# Mutating a nanobody against a dynein light chain

The target was a dynein light chain from flowering plants (Mesangiospermae).

Target sequence: MEEKDRRLARRPPLRRTRSASAPAPAIDELHLAAIAAGLNIRPRSADMAPAMQEKAFRFARRIVDSAGDRRPSPTQIALALKKEFDSSYGLAWHCVVGKSFGSFLTHSPGGFVYFSLDGLSLLLFKTEVRPVAAK

Starting nanobody, numbered sequentially along its chain: QVQLQESGGGLVQPGGSLRLSCAASGFTLGRYNMRWYRQAPGEEREFVAFIFENDVLINYADSVKGRFTISRDNGKNTLYLQMNSLKPEDTAVYFCVAHHYNEPPSWGQGTQVTVSS

Modelled complex:
Amino acid sequence: MEEKDRRLARRPPLRRTRSASAPAPAIDELHLAAIAAGLNIRPRSADMAPAMQEKAFRFARRIVDSAGDRRPSPTQIALALKKEFDSSYGLAWHCVVGKSFGSFLTHSPGGFVYFSLDGLSLLLFKTEVRPVAAK
Amino acid sequence: QVQLQESGGGLVQPGGSLRLSCAASGFTLGRYNMRWYRQAPGEEREFVAFIFENDVLINYADSVKGRFTISRDNGKNTLYLQMNSLKPEDTAVYFCVAHHYNEPPSWGQGTQVTVSS
Repeated sequence: MEEKDRRLARRPPLRRTRSASAPAPAIDELHLAAIAAGLNIRPRSADMAPAMQEKAFRFARRIVDSAGDRRPSPTQIALALKKEFDSSYGLAWHCVVGKSFGSFLTHSPGGFVYFSLDGLSLLLFKTEVRPVAAK
Repeated sequence: QVQLQESGGGLVQPGGSLRLSCAASGFTLGRYNMRWYRQAPGEEREFVAFIFENDVLINYADSVKGRFTISRDNGKNTLYLQMNSLKPEDTAVYFCVAHHYNEPPSWGQGTQVTVSS
């Protein structure tokens, strides 16, 4: 039971399926689902634009697949993904990677995604903080 | 067109050091996965070192770990391999390889490193 469902407390799991009165999914939403499926990524929860989620999924896959026969550690994955998001979208992003963990957090609006990749859970989120220089 | 030119090879005594350079043109090196490979006479090419496109993930072959350092200078569009504590078994042609996701890798022509007494 190491992959317990780690739902973030913010969202009920409610996407209504294909009721006759429901609007069709947006093209970006369908595209994102196809991308995740093709990358063997399981989206869990998000407050993030589809294009940013796509970047997170593709970049995470690239980190894991690019290392050849040396698999990156969870810490290396977290650092690489966080650094890419800081560079692309500004400070400050945070990333937690592991097989099993509980979490609860507050994030900037539009700055949160939680997904699984190859038996790992990845939690990537933004806060409004400034870096503090180490003494 | 992706082009890679290695330099810095030569003859060196055991225990010595060399710094290989790989100048890139036709692309921005800092958006590529970069690798060094080597090939000794009569052997297949073997992996030496890897640096991921955003520099935070670096891997080495076990045979060179602790002795070799891969790095790049994006301002000069150049990849480096610092080779210290060289051994005769490091004798090989060293190749720079650039790989962008979903594209075939591009190889340089190679530079000879010879470690001999």

All structures and binding effects were predicted from computer models rather than measured.

## Candidate 1: L57I

The binder's L57, in CDR2, rested against target residues P72 and Q76. The L57I variant was predicted to bind more tightly than the starting design and became the running best. I57 kept Q76 and exchanged P72 for A80. Isoleucine branches closer to the backbone than leucine, which probably fitted the same hydrophobic bulk more snugly against this target helix.

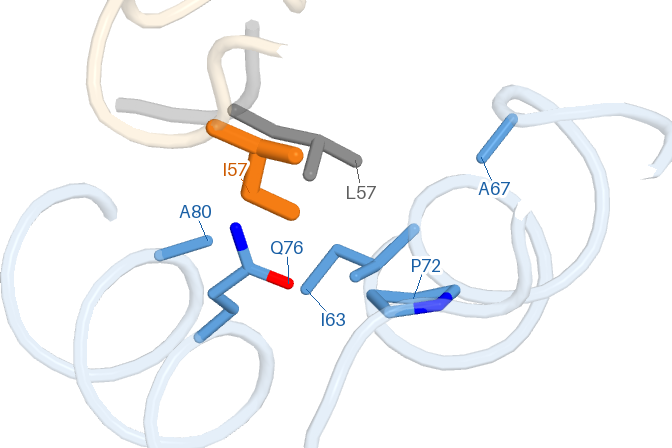
L57I, with the old side chain in gray, the new one in orange and target residues I63, A67, P72, Q76 and A80 in blue. The close-ups each come from a single predicted structure, whose polar contacts are dashed; some don't hold up in repeat predictions, and the text doesn't count them.

## Candidate 2: R35T

In CDR1, R35 formed a hydrogen bond to the backbone of target S66. Once R35T was made, the binder was expected to grip far more loosely than the running best. It could not be placed on the target with confidence. Threonine was probably too short to reach the backbone as arginine had.

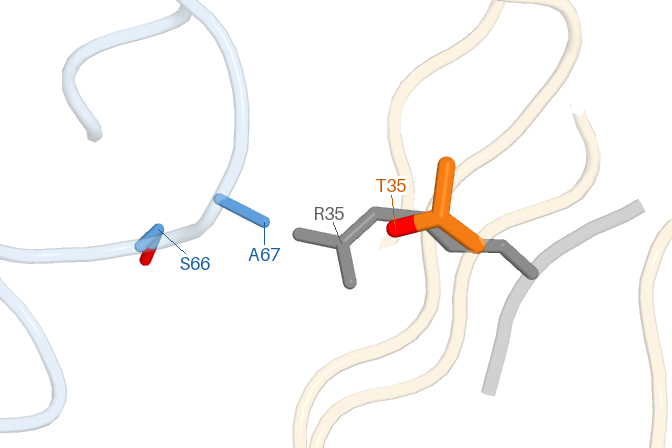
R35T beside target residues S66 and A67.

## Candidate 3: N54Y+I57M+Y101H

The binder's N54 touched target F59 and hydrogen-bonded to the A80 backbone, while its own backbone bonded to K83. Binder I57 lay against target Q76 and A80, and Y101, in CDR3, touched target R62 and D65, hydrogen-bonding to the latter. Together, the mutations made predicted binding far worse. No reliable complex emerged. Lost hydrogen bonds or crowding by the new tyrosine could have contributed, but the effects could not be separated.

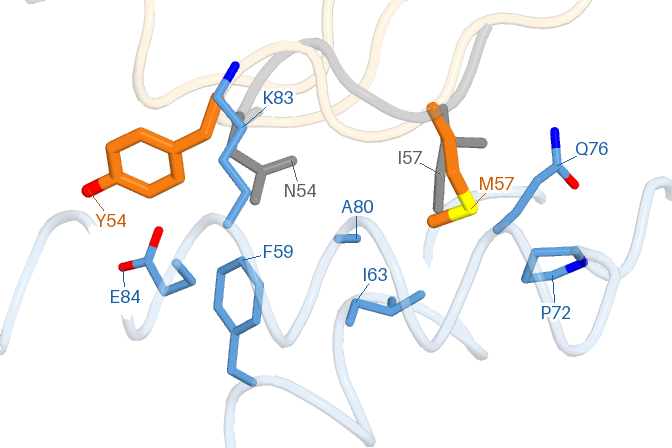
N54Y and I57M laid onto the earlier design's pose, near target F59, Q76, A80 and K83.

## Candidate 4: E53Q

E53, in CDR2, touched target F59 and formed a salt bridge with target R62. The E53Q variant was predicted to bind far less tightly than the running best, and its position on the target was uncertain. Glutamine has nearly the shape of glutamate without the charge, so the attraction to R62 was probably what mattered.

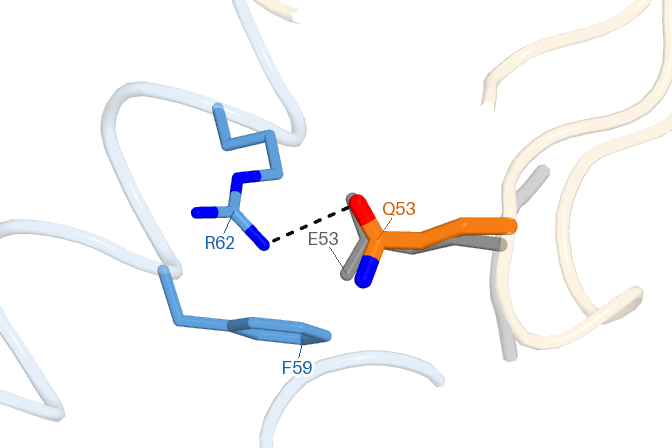
E53Q with target residues F59 and R62.

## Candidate 5: F50I

The ring of F50, in CDR2, lay over target S66 and A67. With F50I in place, the modelled grip was far looser than that of the running best. No dependable binding arrangement was found. A flat aromatic face may have covered these small helical residues in a way that the shorter, branched isoleucine could not.

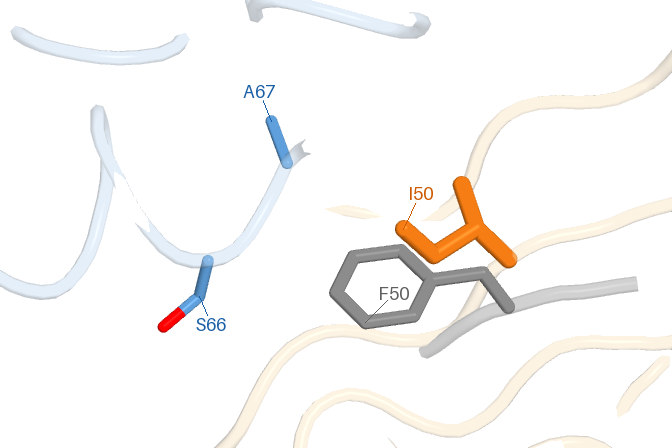
F50I next to target S66 and A67.

## Candidate 6: N54T+V56Q+N59A

Within CDR2, N54 met target F59, A80 and K83, V56 nestled against target L79, A80 and K83, and N59 touched target R70. The combination made computed binding far worse and left no trustworthy picture of the complex. A long, polar glutamine may have suited the L79 and A80 patch poorly, though either of the other mutations could also have been responsible.

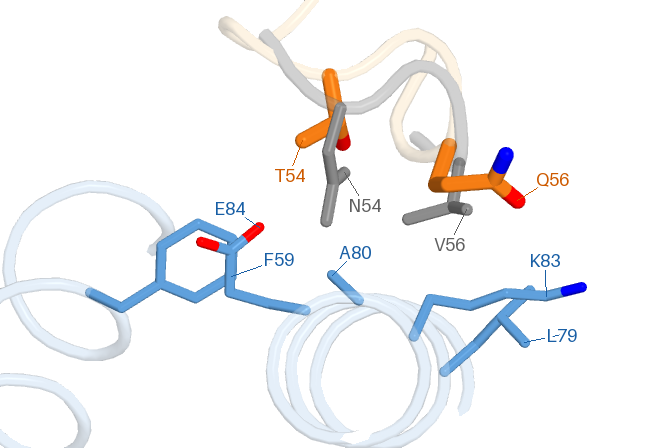
N54T and V56Q with target F59, L79, A80, K83 and E84.

## Candidate 7: F52W

F52, in CDR2, sat among target F59, R62, I63 and S66, along one face of a helix. The F52W variant was predicted to bind far less tightly than the running best. The model could not settle on a placement. Tryptophan preserved the aromatic character, so its larger ring system was probably too much for the space.

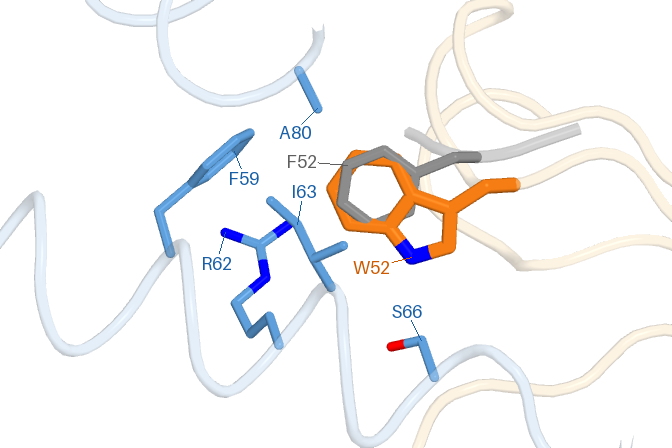
F52W among target F59, R62, I63, S66 and A80.

## Candidate 8: V56L

The binder's V56 contacted target L79, A80 and K83. Once V56L was made, the binder was expected to hold the target far more loosely than the running best, and no convincing interface formed. Since leucine is also hydrophobic, its extra length was the likely problem, suggesting little room beside this helix.

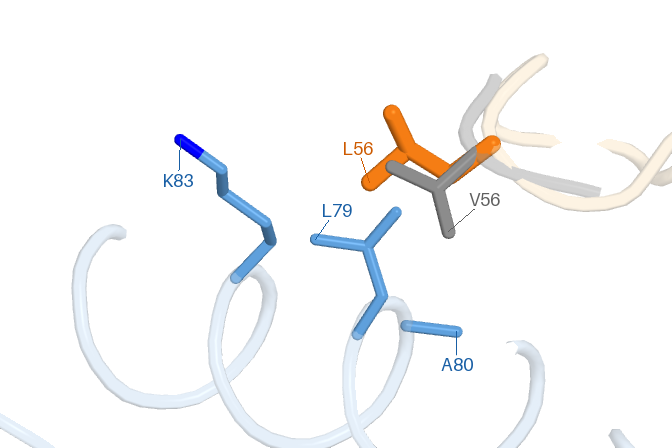
V56L beside target L79, A80 and K83.

## Candidate 9: F52L

Here leucine replaced the F52 ring that touched target F59, R62, I63 and S66. F52L made predicted binding far worse, with no well-defined complex. Taken with F52W, this suggested that hydrophobicity alone was insufficient and that the site favored phenylalanine's particular size and flat shape.

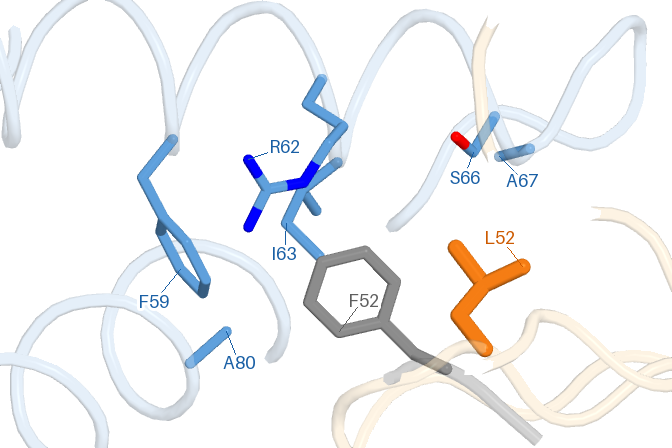
F52L with target F59, R62, I63, S66, A67 and A80.

## Candidate 10: R31Y+E53L+Y101K

R31, in CDR1, formed a salt bridge with target E84 while lying near the like-charged R62. Binder E53 paired with that same R62 and touched target F59, and binder Y101 met target R62 and D65. This variant was predicted to bind far less tightly than the running best and could not be positioned reliably. Removing the salt bridges and putting a lysine near R62 plausibly spoiled the charge pattern, although no single mutation could be blamed.

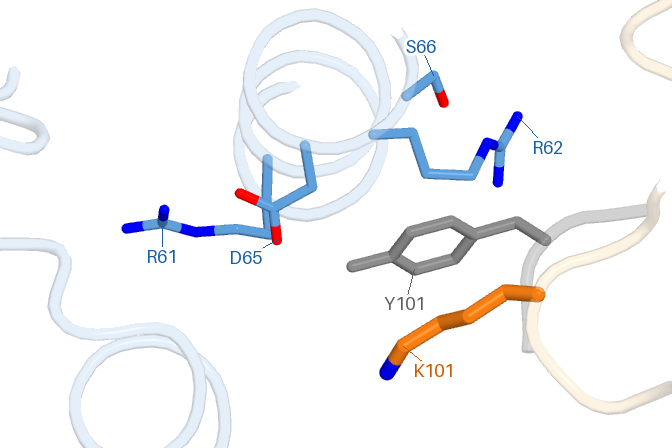
Y101K laid onto the earlier design's pose, near target R61, R62, D65 and S66.

## Candidate 11: N33D+N54D+Y101F

Each of the original residues made a hydrogen bond: N33, in CDR1, to target S66, N54 to the backbone of target A80, and Y101 to target D65. With these mutations made, the computed grip was far weaker than that of the running best. The binding geometry was unresolved. The replacements kept similar shapes but all lacked a side-chain hydrogen-bond donor, which, along with the added negative charge, might explain the joint effect.

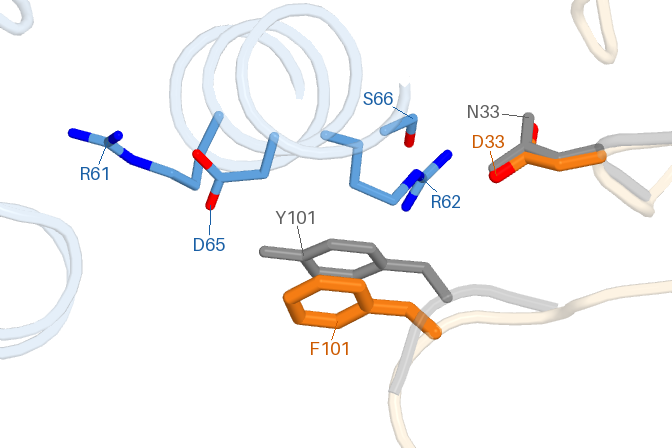
Y101F and N33D laid onto the earlier design's pose, with target R61, R62, D65 and S66.

## Candidate 12: F50W

The binder's F50 covered target S66 and A67. F50W made modelled binding far worse. W50 still touched both residues, but elsewhere binder E53 lost its contact with target F59. The larger ring may have nudged CDR2 out of position in this sequence, though the contacts hardly explained so large a drop.

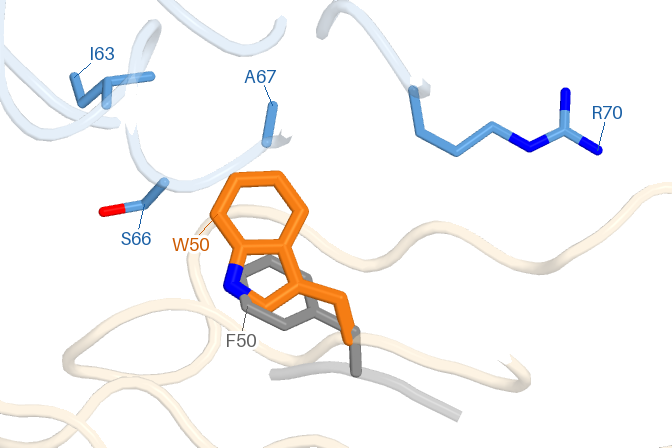
F50W near target I63, S66, A67 and R70.

## Candidate 13: N33H+R35H+Y101Q

Binder N33 and R35 both hydrogen-bonded to target S66, while Y101 leaned on target R62 and bonded to D65. The variant was predicted to bind far less tightly than the running best, and it yielded no credible placement. The new side chains were still polar, but as a group they probably lacked the reach or geometry to rebuild those bonds.

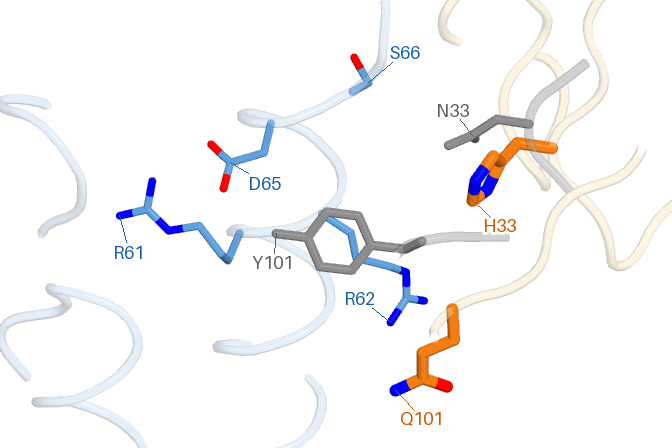
Y101Q and N33H with target R61, R62, D65 and S66.

## Candidate 14: R35V

The binder's R35 reached the backbone of target S66. Once R35V was made, the binder was expected to grip more loosely than the running best. V35 had no lasting contact with the target, and binder K65 no longer sat near the like-charged target R70. Any relief from that repulsion apparently failed to offset the lost hydrogen bond. The contacts did not explain why valine cost less than threonine.

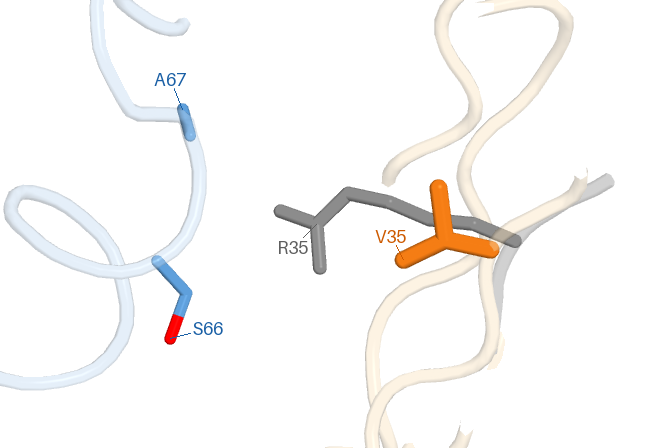
R35V beside target S66 and A67.

## Candidate 15: N102G

N102, in CDR3, made no persistent contact with the target. N102G left predicted binding about the same, and the running best was retained without it. G102 did not engage the target either, consistent with a position that contributed little to the interface.

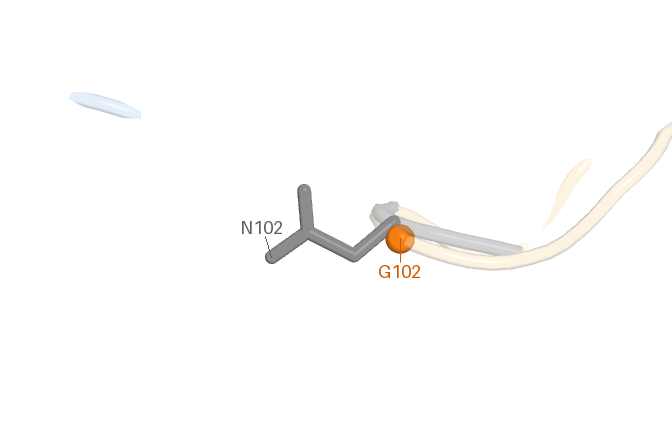
N102G, with no target residue close enough to be drawn.

## Candidate 16: V56A

The binder's V56 rested against target L79, A80 and K83. The V56A variant was predicted to bind more tightly than the running best and replaced it, carrying V56A+L57I forward.

A56 kept target L79 and A80 but gave up K83. Binder N59 gained a hydrogen bond to target Q76, while binder F50 and F52 eased away from target S66 and R62, respectively. The smaller side chain may have let CDR2 settle closer to the Q76 helix, an idea that also fitted the result with the longer leucine.

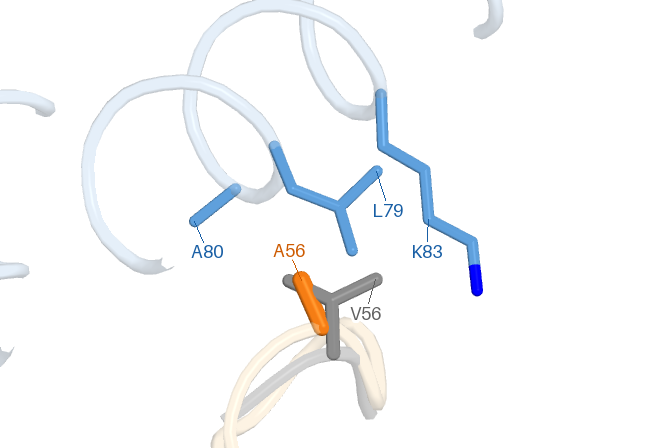
V56A with target L79, A80 and K83.

## Candidate 17: F50W+H100R+N102G

In the running best, F50 now only grazed target S66, and the CDR3 residues H100 and N102 had no sustained target contacts. With all three mutations made, the binder was expected to grip more tightly, and this candidate became the running best.

W50 lay against target S66 and A67, and binder I57 gained contact with target P72. Neither R100 nor G102 touched the target consistently. V56A may have made room for a tryptophan that had been costly before. However, F50W was not tried alone alongside A56, so the gain could be credited only to the combination.

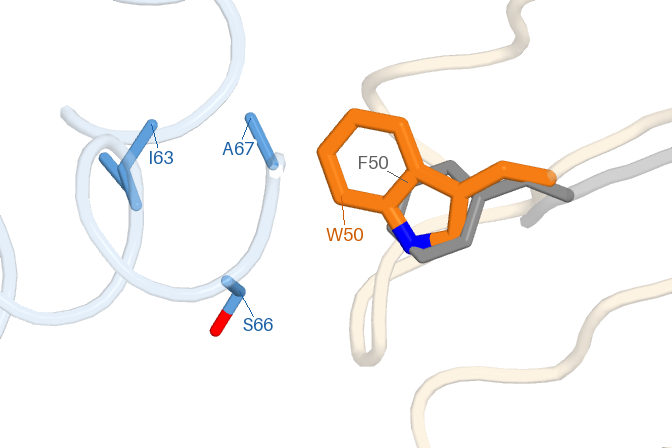
F50W beside target I63, S66 and A67.

## Candidate 18: F52L

The binder's F52 now touched target F59, I63, S66 and A80. F52L made predicted binding far worse than that of the running best.

L52 merely brushed target I63, and its neighbors rearranged. Binder E53 shifted its packing from target R62 to F59 and approached the like-charged E84. Binder I57 traded target A80 for I63, and binder N59 lost its bond to target Q76. The phenylalanine ring probably both filled this site and held CDR2 in register.

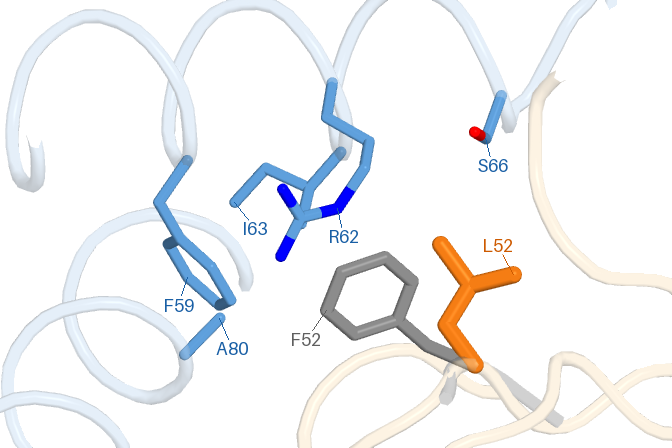
F52L among target F59, R62, I63, S66 and A80.

## The overall best design

Candidate 17 was the overall best. It carried F50W+V56A+L57I+H100R+N102G and was predicted to bind far better than the starting nanobody, with a confidently modelled interface.

Final sequence: QVQLQESGGGLVQPGGSLRLSCAASGFTLGRYNMRWYRQAPGEEREFVAWIFENDAIINYADSVKGRFTISRDNGKNTLYLQMNSLKPEDTAVYFCVAHRYGEPPSWGQGTQVTVSS

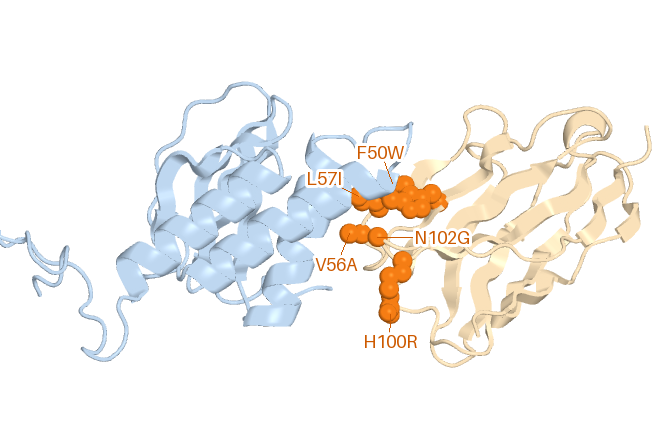
The whole final complex, with the target in pale blue, the binder in pale orange and the side chains that differ from the start as orange spheres.

## What this target wants from a binder

The predictions favored a closely fitted CDR2 against the target's helices. That meant phenylalanine at binder position 52 against target F59, I63, S66 and A80, a small alanine at 56 against L79 and A80, and isoleucine at 57 against P72, Q76 and A80. Position 50 did best with an aromatic ring over target S66 and A67, although tryptophan was favored only in the company of A56, R100 and G102.

Around this core, the predictions favored a negative charge at binder position 53 for target R62 and a long hydrogen-bond donor, arginine, at 35 for the target's S66 backbone. The best design also paired binder R31, N54, N59, D62 and Y101 with target E84, A80, Q76, R70 and D65, respectively, but none of those positions was tested alone.

The changes to avoid, according to the models, were resizing binder F52, lengthening the side chain at 56, removing the ring at 50, neutralizing E53 and shortening R35. Even chemically conservative mutations could carry a large predicted cost at this interface.